# Side-chain swaps in a nanobody against an ArnR1-like protein

The starting design is a nanobody modelled with all three binding loops, CDR1 to CDR3, against an ArnR1-like winged helix-turn-helix domain-containing protein from Nitrososphaerota.

Target: MFEPSGAIERSVMGWGNRGWVEIIEFILETCIQGALKTHIMYKCNLNSKQITQYVDFLIGCKLLDGKPESRRSKRHIYKTTELGKRYISAYKQLYDIFN

Starting binder: QVQLVESGGGVVQPGRSLRLSCAASGFTIISNLMGWYRQAPGKQRELVASIIVILGVPYYADSVKGRFTISRDNSKNTMYLQMNSLKPEDTAVYYCAKIPDPISLNTADVWGQGTQVTVSS

Numbering is sequential along each chain, with no antibody scheme. In CDR1, S31 rests on target W15, and L33 on target W20 and F57. CDR2 lays I52, I54, L55 and V57 across a largely hydrophobic surface. In CDR3, P100 makes backbone hydrogen bonds to target N17 and W20, while P102 and I103 meet the helix bearing target Y54.

All structures and outcomes are computed rather than measured, with each effect drawn from a comparison of predicted interfaces. Each round swaps binder residues in the baseline, the best design so far.

1. What does S31G do, given that the serine rests on target W15? Predicted binding is about unchanged, and the baseline stays. Glycine only grazes target W15, G16, W20 and V21, so the serine's packing probably contributes little.

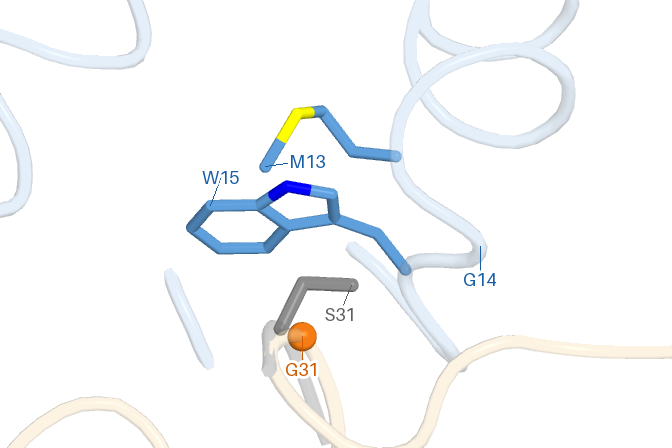
S31G beside target M13, G14 and W15, with the old side chain gray, the new one orange and target residues blue. Only one of the repeated predictions is pictured each time, with dashes for its possible hydrogen bonds; the description keeps to bonds found in a majority of the models.

2. How does T28A + P102F fare, when T28 brushes target M13 and P102 sits against target W20, Y54 and F57? The calculation disfavors the pair, which is dropped. The variant cannot be placed reliably. Phenylalanine may be too bulky for the space proline fills among the aromatic rings, though its effect cannot be separated from that of T28A.

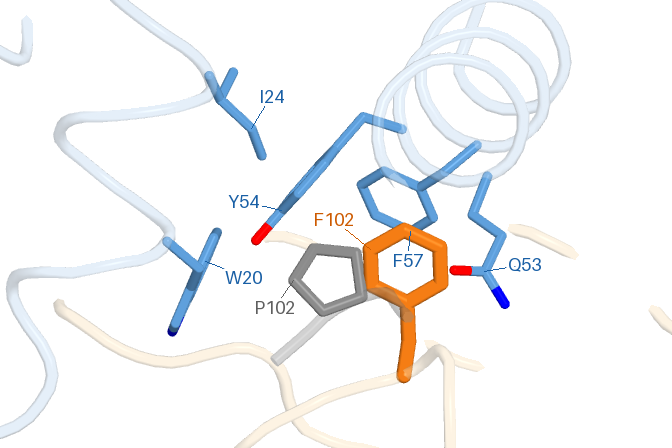
P102F laid onto the earlier pose, with target W20, I24, Q53, Y54 and F57.

3. What about S31R + P102Y, replacing the serine on target W15 and the same proline? Predicted affinity falls, and neither swap is kept. There is no dependable pose to inspect. A large ring at binder position 102 is again a suspect, but the arginine could also be responsible.

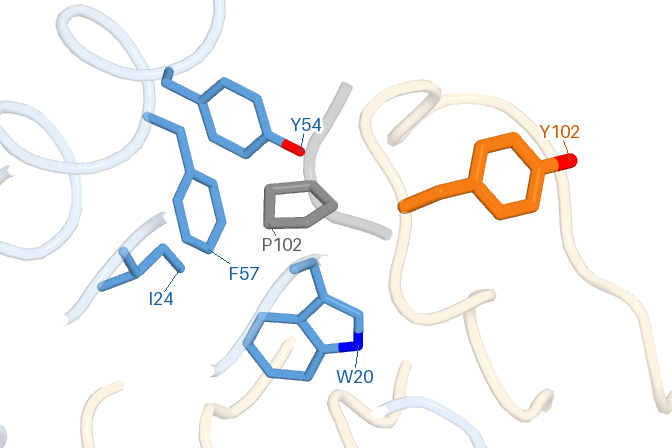
P102Y overlaid on the earlier pose, among target W20, I24, Y54 and F57.

4. What happens with V57L, where the valine contacts target C61 and L83? Predicted binding is reduced, so valine stays. The model leaves leucine's contacts uncertain. Leucine branches one carbon farther from the backbone than valine, a shape that may suit this spot poorly.

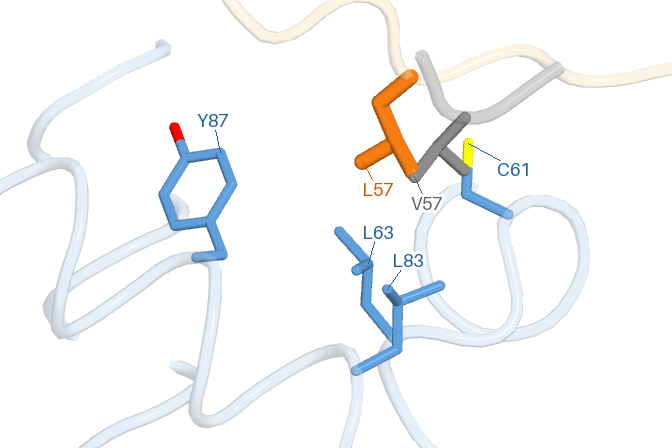
V57L with target C61, L63, L83 and Y87.

5. Does N32G matter, when the asparagine lightly touches target N17 and W20? Predicted affinity holds roughly level, and the baseline stands. The variant's placement is uncertain, but the result suggests that those light contacts add little.

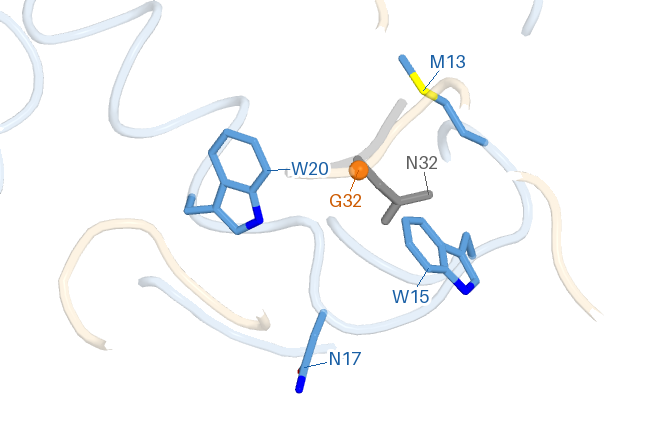
N32G near target M13, W15, N17 and W20.

6. What comes of V57I, another change to the valine on target C61 and L83? Predicted binding is greatly improved, and this becomes the baseline. Isoleucine packs against target C61 and L63, while binder L55 trades target R86 for A90. Isoleucine keeps valine's branch next to the backbone and adds a carbon. Since its isomer leucine is disfavored, shape probably matters more here than added hydrophobic bulk.

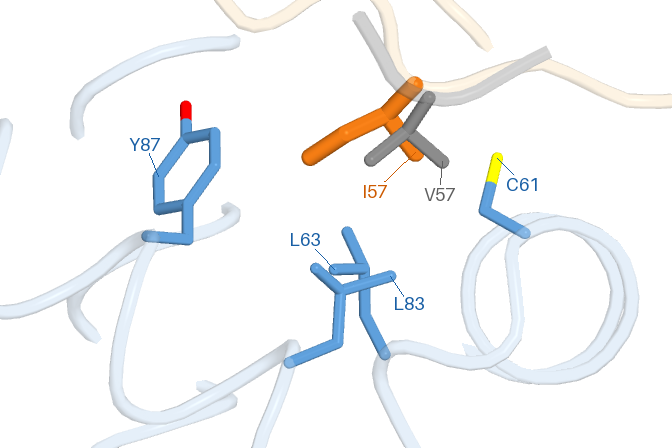
V57I with target C61, L63, L83 and Y87.

7. How does S31D + L55V compare, with S31 now lacking a steady partner and L55 lying on target Y87 and A90? Predicted binding is essentially unchanged, and the pair is set aside. D31 meets target M13 and forms a salt bridge with target R18, while the shorter V55 hardly reaches leucine's partners. A gain might offset a loss, or both effects might be small.

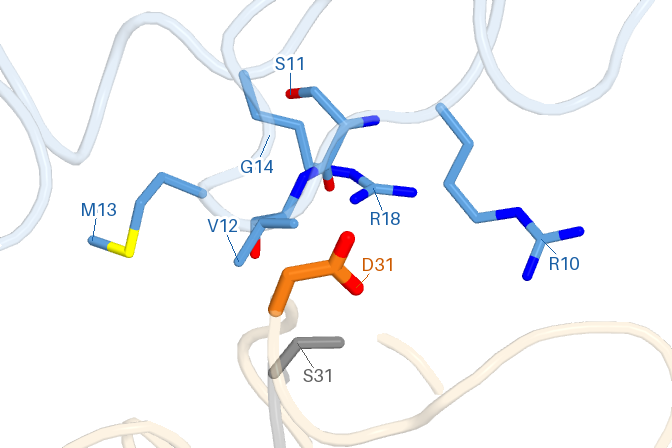
S31D with target R10, S11, V12, M13, G14 and R18.

8. What follows from L55S + Y59F, where L55 covers target Y87 and A90 and Y59 lies against target G60? Predicted affinity falls sharply, and both swaps are discarded. No trustworthy pose emerges. A small polar serine could leave the hydrophobic patch uncovered, although losing the tyrosine hydroxyl may also count.

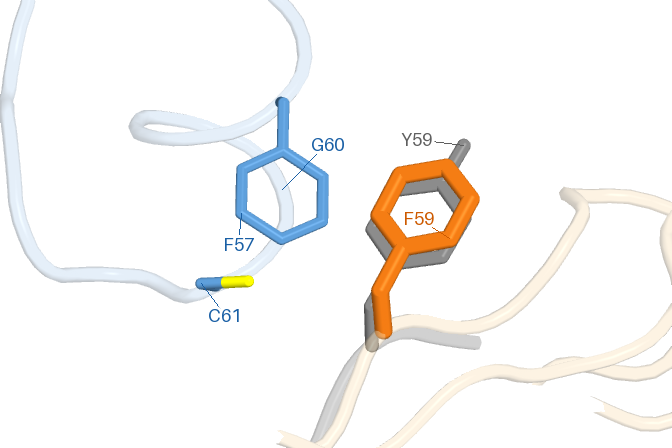
Y59F beside target F57, G60 and C61.

9. What does L55V do alone, shortening the leucine on target Y87 and A90? The calculation shows no clear preference, so leucine remains. Valine only skims those two residues, suggesting that a smaller side chain is tolerated if it stays hydrophobic. This also implies that S31D adds little in round 7.

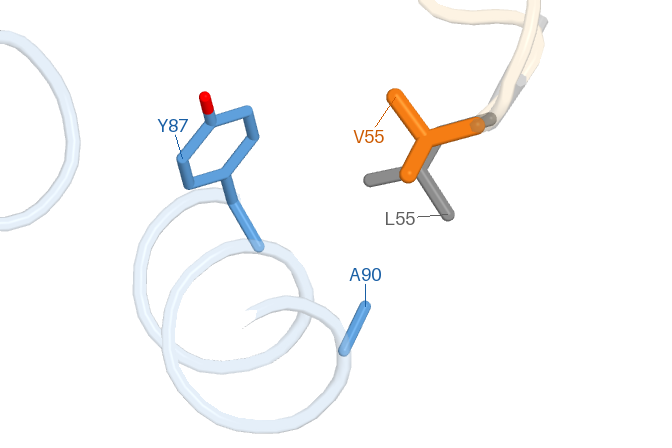
L55V facing target Y87 and A90.

10. Does D109S make a difference, at a CDR3 aspartate with no lasting target contact? Predicted binding stays about the same, and the swap is not adopted. Serine finds no steady partner either, so this position probably contributes little to the interface.

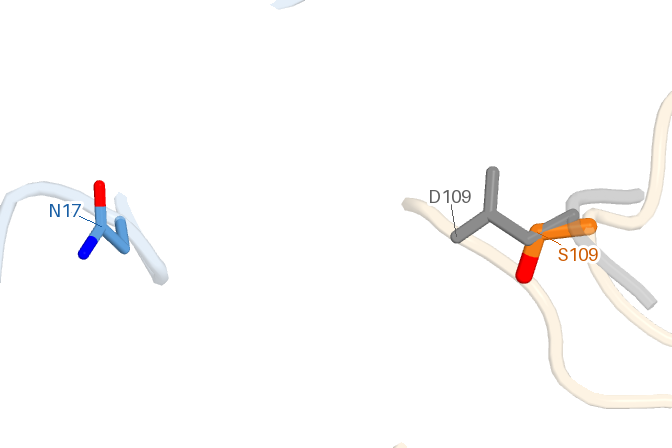
D109S with target N17.

11. How does Y59H fare in place of the tyrosine on target G60? Predicted affinity scarcely moves, leaving the baseline as it is. Histidine touches target F57 and C61 as well as G60. Reaching more residues evidently need not make an interface more favorable.

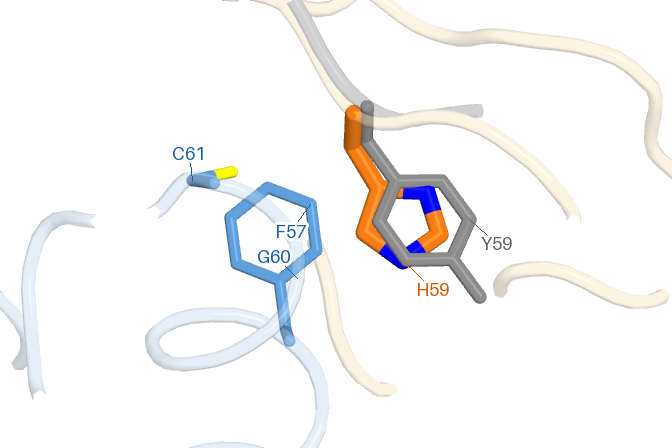
Y59H beside target F57, G60 and C61.

12. What is the effect of Y59Q + I103L, with Y59 on target G60 and I103 on target Q53 and Y54? Predicted affinity rises, and both swaps enter the baseline. Q59 contacts target F57, G60 and C61. L103 keeps isoleucine's partners, reaches target Q50 and makes a backbone hydrogen bond to target Q53, while binder L105 settles on target F57. Histidine reaches the same residues as Q59 without benefit, which hints at a better-seated CDR3, but neither swap is tested alone.

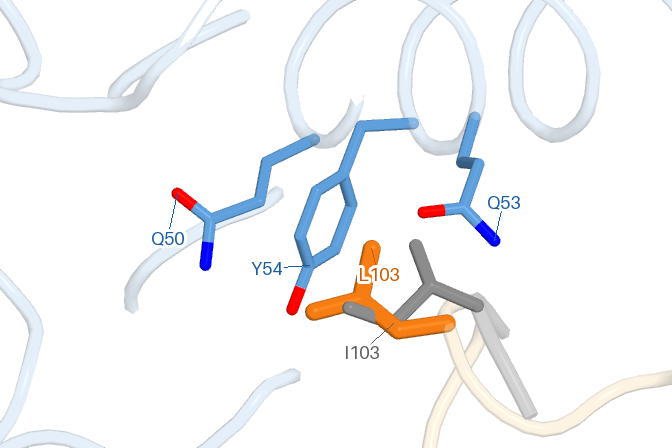
I103L against target Q50, Q53 and Y54.

13. What happens with I52V + P58I, when I52 packs against target W20, F57 and Y87 and P58 grazes target G60 and C61? The pair is strongly disfavored by the calculation and is dropped. V52 retains only target W20, I58 remains a glancing contact, and binder L55 loses target A90. Shortening residue 52 may open a gap among the aromatic rings, and removing proline may loosen CDR2.

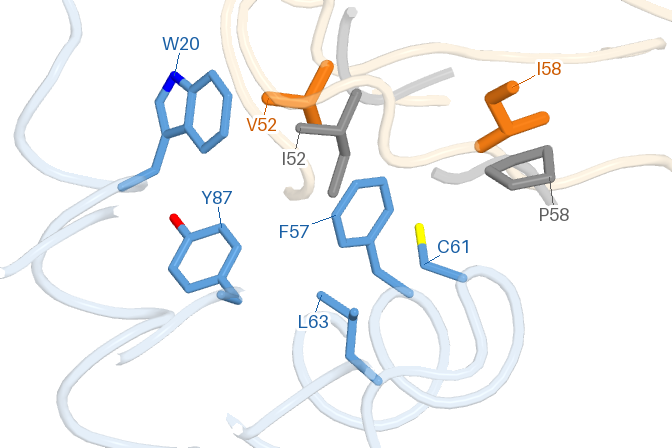
I52V + P58I with target W20, F57, C61, L63 and Y87.

14. Where does S31D + I54Q lead, with S31 now just brushing target W20 and I54 resting on target L94? Predicted binding is improved, and the pair is carried forward. D31 forms a salt bridge with target R18, while Q54 keeps only faint contact with target L94. The charge pairing may help, and glutamine may suit a partly exposed edge. Neither can take sole credit, especially as the same bridge brings no evident gain in round 7.

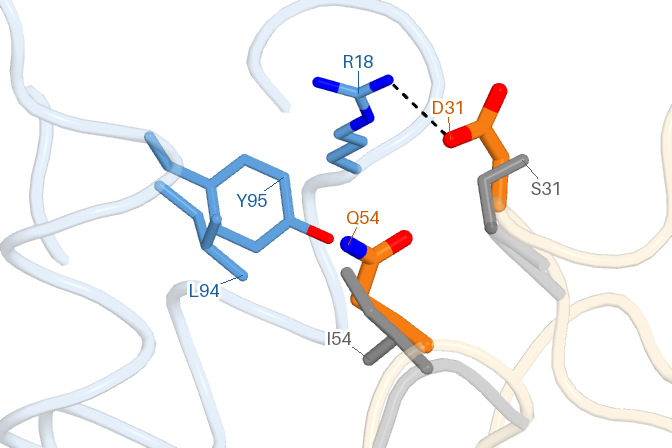
S31D + I54Q with target R18, L94 and Y95.

15. What does I57L + L105F do, given I57 on target C61 and L63 and L105 on target F57? Predicted binding is greatly reduced, so the baseline holds. The binder shifts: F105 still meets target F57, but L57 keeps only target L63. Binder L55 loses target A90, and binder Q59 loses target C61. As in round 4, leucine's shape may fit poorly, though the larger phenylalanine could also displace the binder.

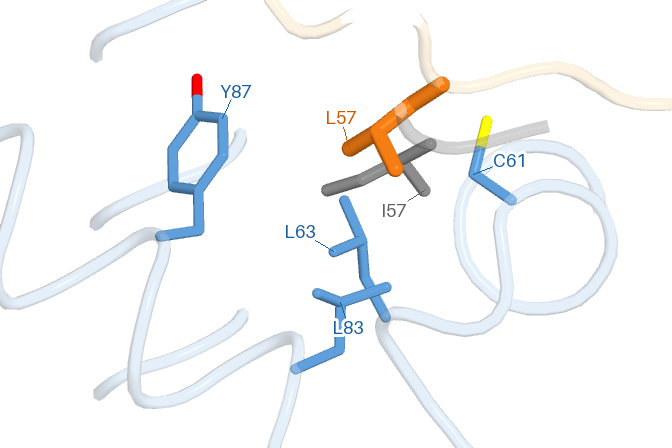
I57L with target C61, L63, L83 and Y87.

16. How does D31T + P102Y fare, replacing the aspartate paired with target R18 and the proline among target W20, Y54 and F57? Predicted affinity falls steeply, and neither swap is retained. The new contacts cannot be assigned reliably. Threonine has no charge for a salt bridge, and tyrosine may crowd the aromatic cluster or lose the loop shape that proline imposes.

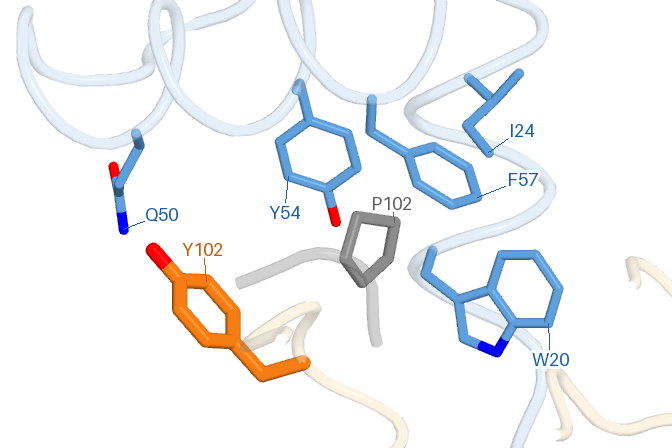
P102Y placed on the earlier pose, with target W20, I24, Q50, Y54 and F57.

The best design overall comes from round 14 and carries S31D + I54Q + V57I + Y59Q + I103L. Its predicted binding is greatly improved over the start, and its interface is modelled with confidence.

Final binder: QVQLVESGGGVVQPGRSLRLSCAASGFTIIDNLMGWYRQAPGKQRELVASIIVQLGIPQYADSVKGRFTISRDNSKNTMYLQMNSLKPEDTAVYYCAKIPDPLSLNTADVWGQGTQVTVSS

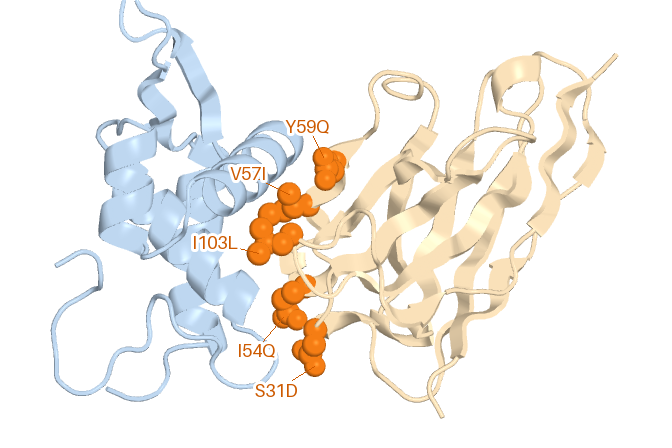
The final complex, with the target pale blue, the binder pale orange and side chains that differ from the start as orange spheres.

The predictions favor a binder that covers target W20, Y54 and F57 with closely fitting nonaromatic, hydrophobic side chains, here L33, I52, P102, L103 and L105. Binder D101 also leans on target W20, and backbone hydrogen bonds link binder P100 to target W20 and binder L103 to target Q53. The clearest single preference is isoleucine at binder position 57, against target C61 and L63. Binder position 55 accepts leucine or valine over target Y87 and A90. Around this core, the calculation favors binder D31 opposite target R18 together with glutamine at 54, and binder Q59 together with L103.

The predictions argue against leucine at binder position 57. They also discourage aromatic rings at 102 or 105, serine at 55, valine at 52 and isoleucine in place of P58, although each of these warnings rests on paired swaps.